The binder covers a largely hydrophobic face of a β-sheet, along with an exposed strand edge and a neighbouring loop, on the DUF748 domain-containing protein of Campylobacter concisus.

Target sequence: LDVSAKIKLNDTNLPKYFAYAKPFLEASLASGQMSADAQLHYAKDIKADAKVSIKDIRLNGKKSEKLIAFKSLDLEKISFAKNDLAISGVGLNSPFIKAHLSKERKFNLSQIVKEDKNKAKTEAKPESKKAASKKDDELKFSVKNFSLKNGEVDFSDASLFMPFATTISKLNG

Starting minibinder, 64 residues: GRYFNFDAEVIYSYPDADDGRYRRITKTYDVVIVVDDDDDDDVFKSLFLFFFNVMRPYFYYRRQ

The two are predicted to dock like this:
């Protein structure tokens, strides 16, 4: 059995499809386009190669407040084979994140996800999978090259008696 | 080890407890972060270490 497939997306308008995610989010996607070029091969093993470009992302919270944005995110030479996901290059241009801790000590970014009525695993996922993995079921993930240009983080903490704020700007890495 | 170089401009804003006026302190960072060359999460580790370093004044301020 030998199956091949090619997938190509050109500047697909992501907000058009955001309606499927909206019931689960306290946020709105105001802009974004996705391009992708992927090849899938199935013979003895599954293999995939892809290139993905996402441009002009702006995710808004309440009252159209900018929460997450970037000019471009480029994933170059994504390769998957034998449970090994390798990305040869990640480029992130002009990312922006707004983080705010309210007086009630509620973090704005954690409030993007609406409360899950189905008792999904909500808190166990984020940290513990970094510690150690078993070889038999292990997914490998690596990024060879990473670049970050002109990043910005706006942080504020209103839970303190006297509020604190930090702006990280012109972040390059 | 693997080397990551980060540079950024950071502004810290907080009210002064003594006179109530806001202080704005600007600091420029140009740092090299070295992590083990294990391929699994070295990019994420370097970003975490950078942000932890930059946020150190906030952690001190919060504990006051």

The binder's first strand pairs with target residues A165 to N172 through backbone hydrogen bonds, while its helix lies across target side chains including F146, F155, I168 and L171. Every structure and outcome here is computed, and nothing is measured in the lab. Each mutant is built from, and compared with, the best design so far, called the incumbent.

## Mutant 1: S13L

Binder S13 pairs with target A165, backbone to backbone. With leucine here, predicted affinity is about the same, and the starting design remains the incumbent. L13 keeps the hydrogen bond and adds side-chain contact with A165, which suggests that the backbone does the useful work.

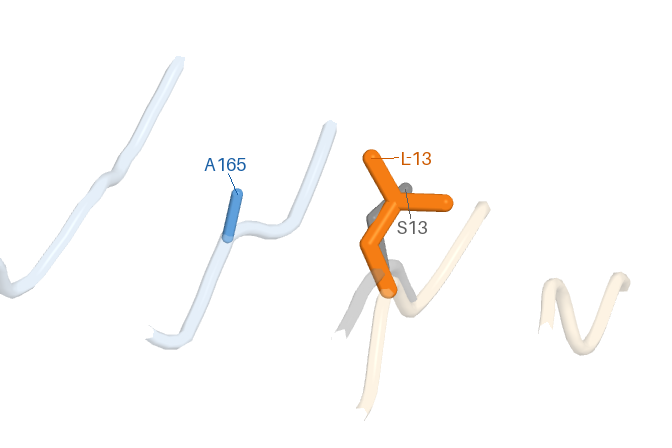
S13L beside target A165, with the old side chain in gray, the new one in orange and the target's residues in blue. Each close-up shows one of several predicted models, with close polar atoms joined by dashes; only those that persist from model to model count as bonds in the text.

## Mutant 2: R62Y

Binder R62, on the helix, forms a salt bridge with target D157 and rests against L160, close to the like-charged R105. Tyrosine is predicted to destabilize the complex and is not kept. Y62 still meets L160 but cannot make the salt bridge, whose loss probably outweighs any relief from charge repulsion.

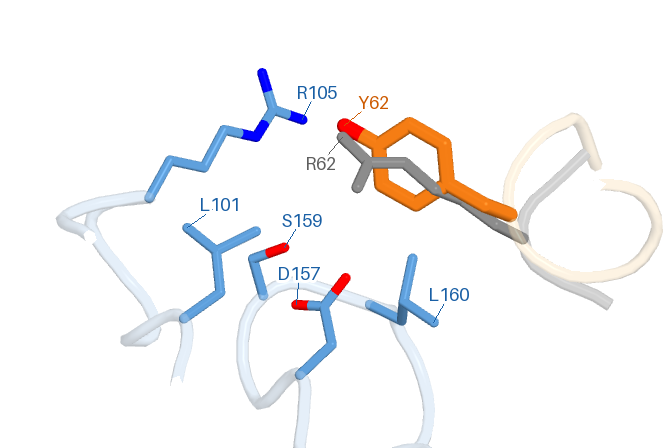
R62Y among target R105, D157 and L160.

## Mutant 3: D7S/E9D

Binder D7 and E9 pair with target N172 and S169, each making an additional hydrogen bond to its partner, and E9 forms a salt bridge with target K170. Predicted affinity rises, and this mutant becomes the incumbent. The strand pairing and salt bridge survive, while the additional hydrogen bonds disappear. These contacts do not explain the gain, and neither replacement can be credited alone.

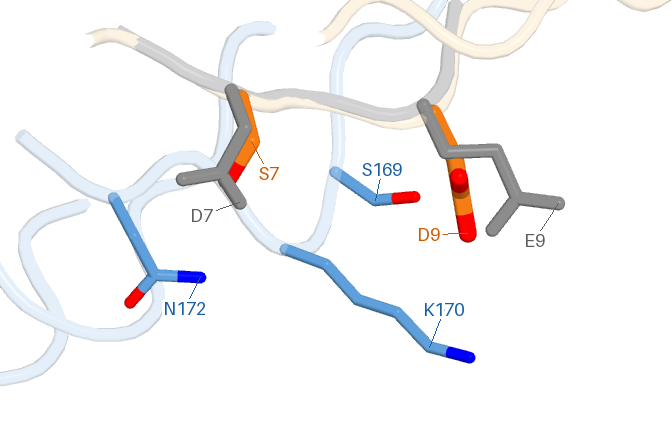
D7S/E9D opposite target S169, K170 and N172.

## Mutant 4: I11T/R62N

Binder I11 pairs with the backbone of target T167, and R62 engages target D157 and L160. Together the replacements are expected to reduce affinity, so both are dropped. T11 preserves the pairing and N62 still touches L160, but the salt bridge is gone. As with R62Y, the missing positive charge is a likely cause, although I11T may contribute.

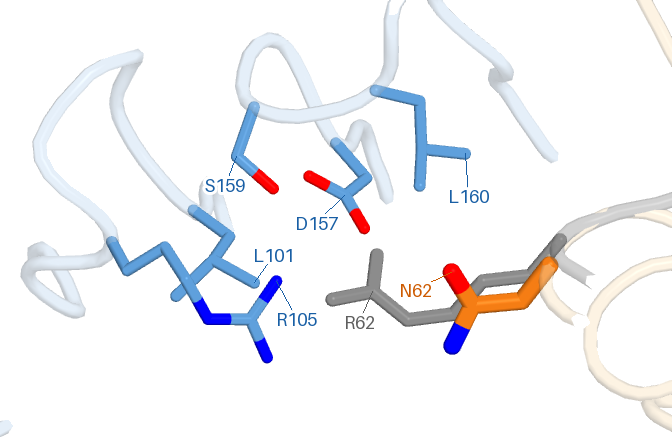
R62N with target R105, D157 and L160.

## Mutant 5: Y12G/V54L

Binder Y12 lies against target F164 and T166, while V54, on the helix, meets target I168. Predicted affinity falls, and the incumbent stays. L54 still reaches I168, but G12 only grazes target A165 and T166. Glycine removes an aromatic ring and tends to loosen a strand, a plausible reason for the loss, though its effect cannot be separated from that of V54L.

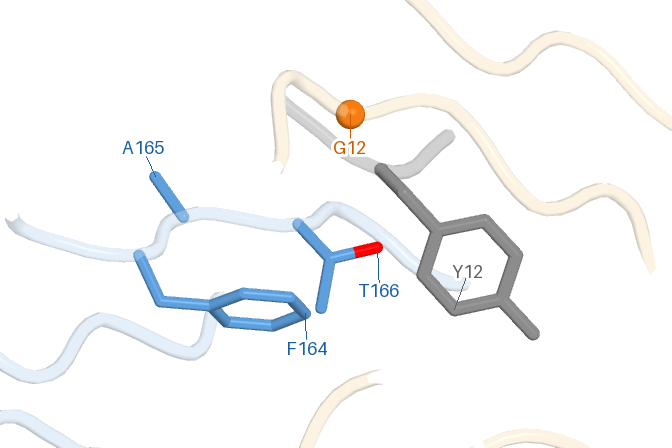
Y12G beside target F164, A165 and T166.

## Mutant 6: P15L

Binder P15, toward the end of the first strand, touches M162 and P163 in the target's loop. Leucine is expected to leave affinity essentially unchanged and is not adopted. L15 holds on to M162 but loses P163, so that second contact appears dispensable.

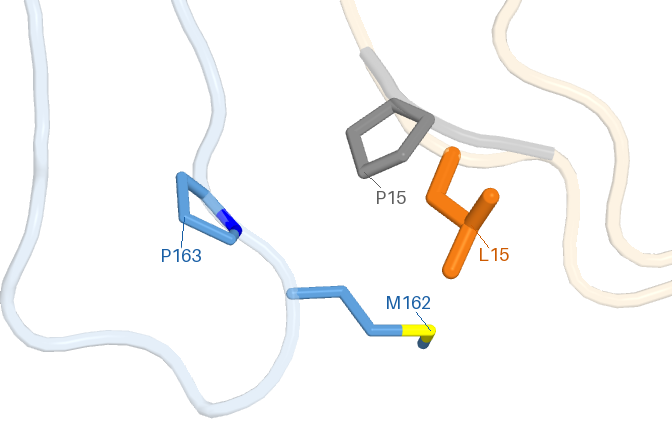
P15L near target M162 and P163.

## Mutant 7: Y12F/Y58W

Binder Y12 contacts target F164 and T166. Binder Y58 nestles among target F155, D157 and F164 and hydrogen-bonds to D157. The pair of replacements is predicted to destabilize the complex greatly and is discarded. Both new rings retain these contacts, even the hydrogen bond, leaving the drop unexplained. The bulk of tryptophan or the loss of a polar group at position 12 could be responsible.

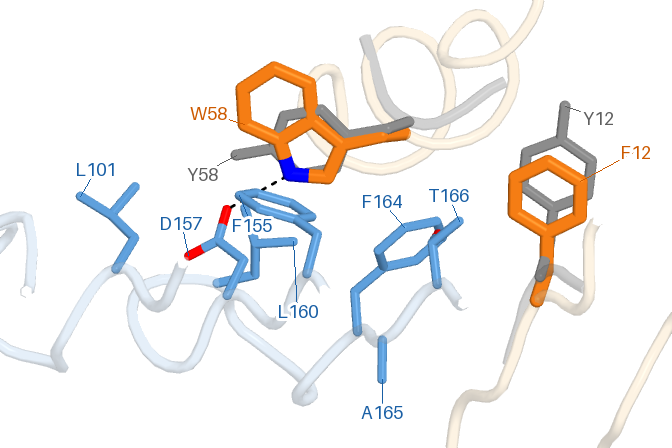
Y12F/Y58W with target F155, D157, F164 and T166.

## Mutant 8: A8L/L47W

Binder A8, on the strand, faces target L171, and L47, on the helix, faces target F146. Predicted affinity falls sharply, leaving the incumbent in place. The mutant cannot be placed reliably on the target, so its contacts are unknown. Both side chains grow, and either might crowd the interface or disturb the binder's fold.

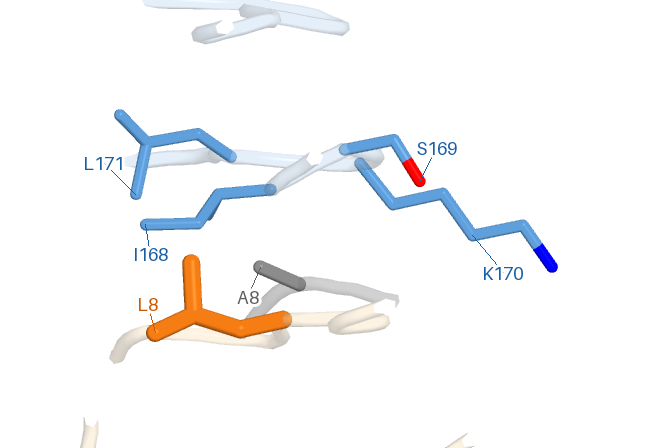
A8L alongside target residues I168 to L171.

## Mutant 9: V43P

Binder V43, early in the helix, touches target F146. Proline makes no appreciable difference to predicted affinity and is not carried forward. P43 contacts target V143 as well as F146. It is probably tolerated because residues in a helix's first turn need not donate a backbone hydrogen bond.

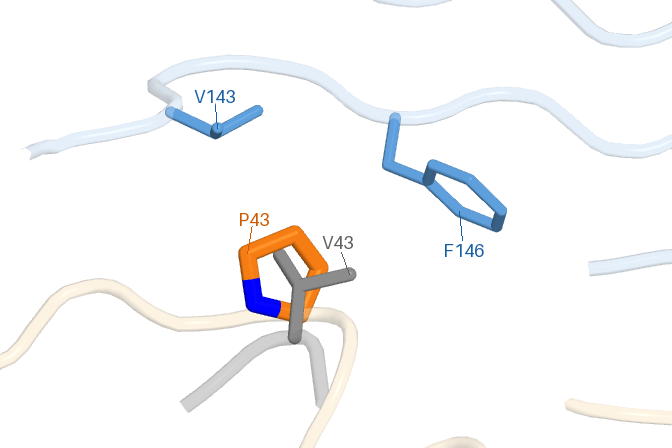
V43P next to target V143 and F146.

## Mutant 10: A8V/D40G

Binder A8 sits against target L171, while D40, in a binder loop, only brushes target F141 and S142. This combination is expected to reduce affinity severely and is set aside. No dependable model of the complex emerges. Both mutants that enlarge A8 fare badly, hinting at limited room there, but each carries a second replacement that could be the cause.

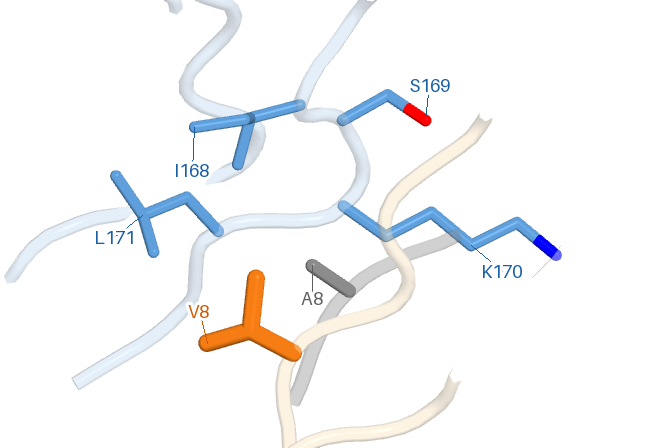
A8V alongside target residues I168 to L171.

## Mutant 11: P57G

Binder P57, within the helix, makes only glancing contact with target F164. Glycine is predicted to destabilize the complex, so proline stays. G57 has no consistent contact with the target. With so little direct contact to lose, the cost may come from greater flexibility in the segment carrying binder Y58, Y61 and R62.

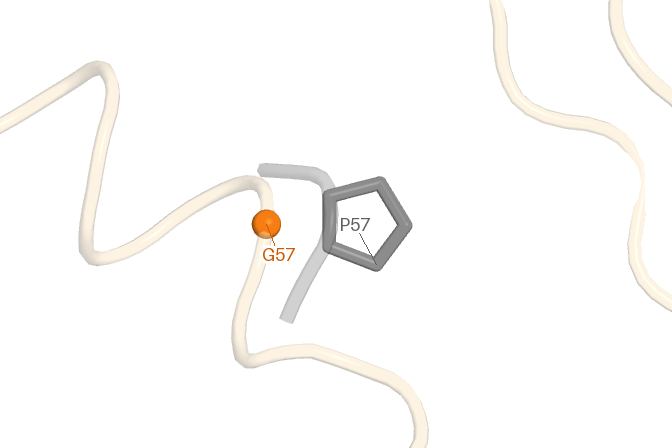
P57G, with no target residue close enough to be drawn.

## Mutant 12: M55Y/Y61L

Binder M55 touches target F155, while Y61 lies against target L160, M162 and F164 and hydrogen-bonds to the M162 backbone. Predicted affinity falls steeply, and neither replacement is kept. The binder's placement is too uncertain for contacts to be read. Crowding at position 55 and loss of the ring and hydroxyl at position 61 are both possible causes.

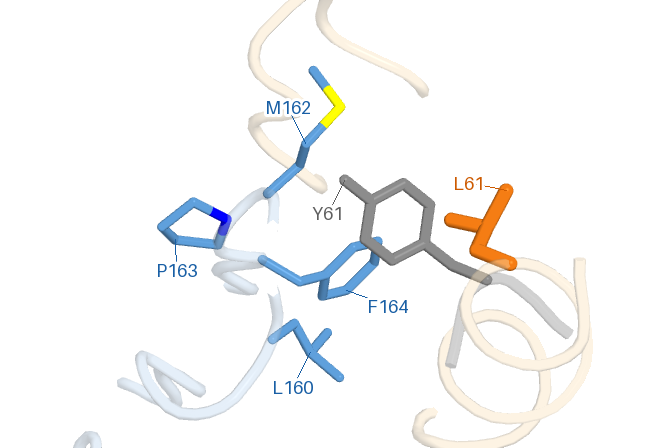
Y61L, laid onto the incumbent's pose, near target L160, M162, P163 and F164.

## Mutant 13: P15T

Binder P15 rests on target M162 and P163. Threonine is expected to enhance affinity, and it joins D7S/E9D in the new incumbent. T15 touches M162 alone, just as leucine does without benefit, so neither these contacts nor the removal of proline explains the gain. The preference of β-branched threonine for strands may help.

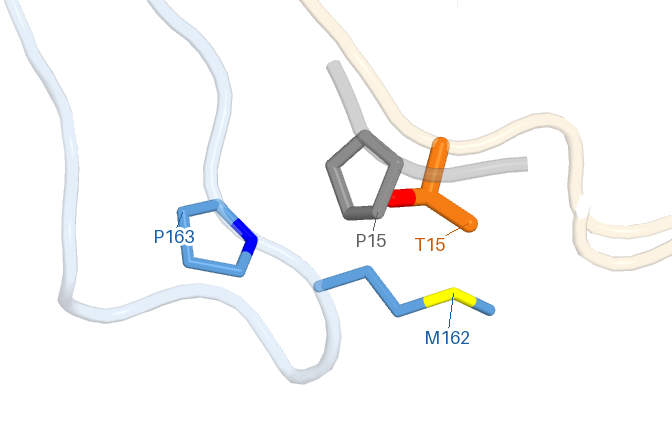
P15T near target M162 and P163.

## Mutant 14: I11M

Binder I11 shares a backbone hydrogen bond with target T167. Predicted affinity holds steady with methionine, and the incumbent is unchanged. M11 makes the same bond, consistent with a position that acts mainly through its backbone.

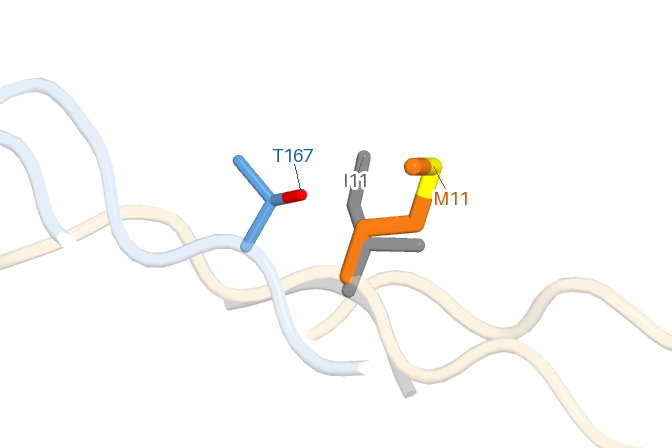
I11M opposite target T167.

## Mutant 15: Y12H/A17L

Binder Y12 lies against target F164 and T166, whereas A17, in a binder loop, has no lasting contact with the target. The mutant is predicted to stabilize the complex and takes over as incumbent. H12 keeps both contacts and adds a hydrogen bond to T166, and L17 just reaches target F161 and M162. A compact polar ring may suit this partly polar site, though the leucine could also account for the gain.

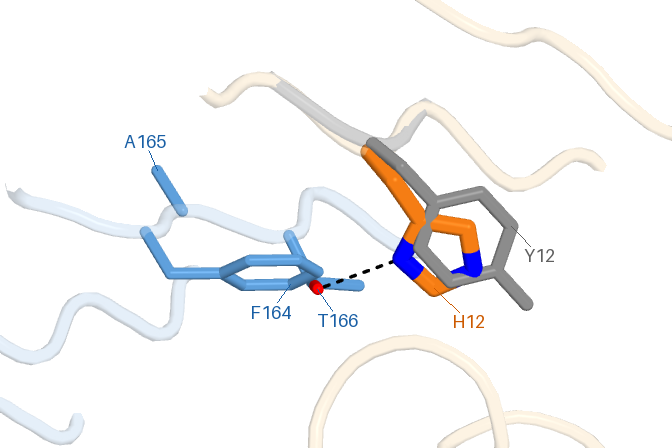
Y12H beside target F164, A165 and T166.

## Mutant 16: Y61W

In the incumbent, binder Y61 now touches target L160 and F164 without its earlier hydrogen bond. With tryptophan, predicted affinity falls, so tyrosine remains. W61 keeps F164 and hydrogen-bonds to the backbone of target M162, but loses L160. The larger ring seems to fit this loop less well, despite the added bond.

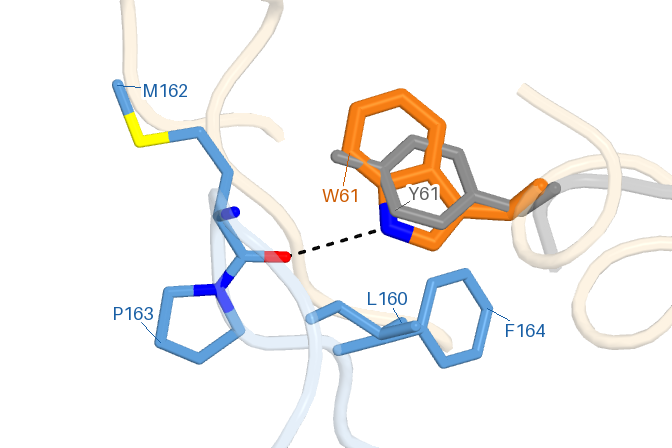
Y61W among target L160, M162, P163 and F164.

## Mutant 17: V43P/F52S

Binder V43 now contacts target V143 and F146, while binder F52 has no regular partner on the target. The complex is predicted to be about as stable as before, and the incumbent stands. P43 touches only F146, S52 stays off the interface, and binder L47 loses contact with F146. This end of the interface appears to tolerate small shifts.

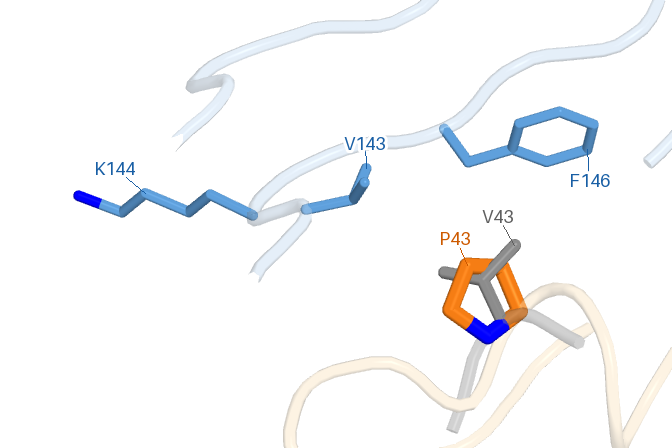
V43P next to target V143, K144 and F146.

## Mutant 18: Y14V/L17I

Binder Y14 leans on target F164, and L17 skims target F161 and M162. These replacements are expected to reduce affinity substantially and are not retained. Yet V14 touches M162 and F164, and I17 settles against F161 and M162, so the contacts offer no clear explanation. Valine may be a poor substitute for an aromatic ring beside F164, but neither replacement is tested alone.

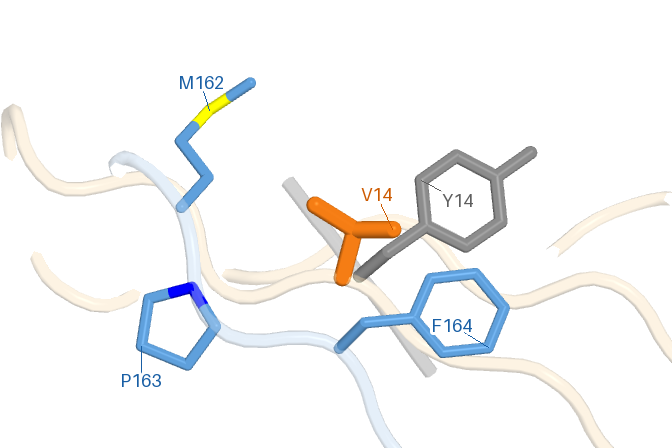
Y14V near target M162, P163 and F164.

## Mutant 19: D9E/V43P

Binder D9 pairs with target S169 and forms a salt bridge with K170, while V43 meets target V143 and F146. Predicted affinity scarcely moves, and the incumbent is retained. E9 keeps both interactions and also lies along K170, while P43 touches only F146. Either acidic side chain seems adequate at position 9.

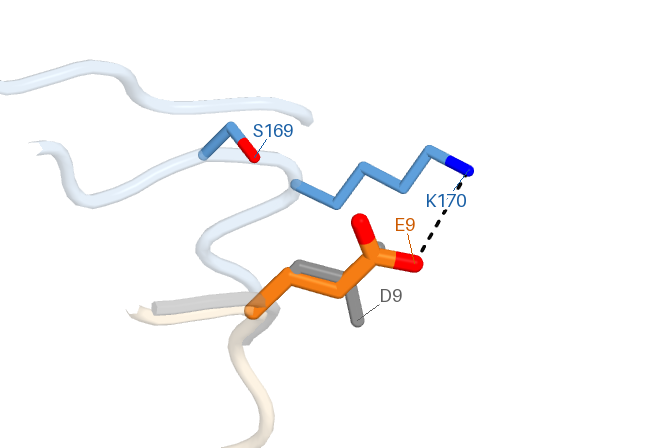
D9E opposite target S169 and K170.

## What the target wants

The best design is mutant 15, which carries D7S/E9D/Y12H/P15T/A17L and has a far higher predicted affinity than the start.

Final sequence: GRYFNFSADVIHSYTDLDDGRYRRITKTYDVVIVVDDDDDDDVFKSLFLFFFNVMRPYFYYRRQ

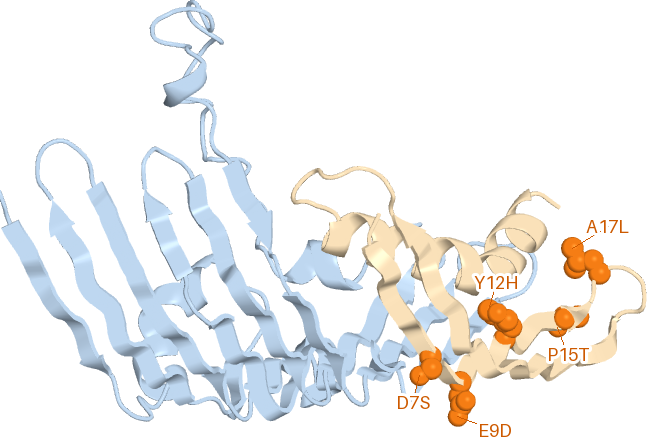
The final complex, with the target in pale blue, the binder in pale orange and the side chains that differ from the start as orange spheres.

The predictions favor a binder strand whose positions 7, 9, 11 and 13 pair with the backbone of target N172, S169, T167 and A165. These positions accept some side-chain variation, with either acid at 9 reaching target K170. The favored design has serine at 7, histidine at 12 against target F164 and T166, an aromatic ring at 14, threonine at 15 and leucine at 17. Of its replacements, only P15T shows a predicted benefit on its own.

On the binder helix, the predictions favor hydrophobic side chains at 43, 44, 47, 50, 51, 54 and 55 to cover the sheet, tyrosines at 58 and 61 beside target F164, and a positive charge at 62 for target D157. Single replacements argue against R62Y, P57G and Y61W. Paired replacements suggest, less firmly, that a design should avoid enlarging A8, L47, M55 or Y58, giving up the polar ring at 12, or trading the aromatic rings at 14 and 61 for smaller aliphatic side chains.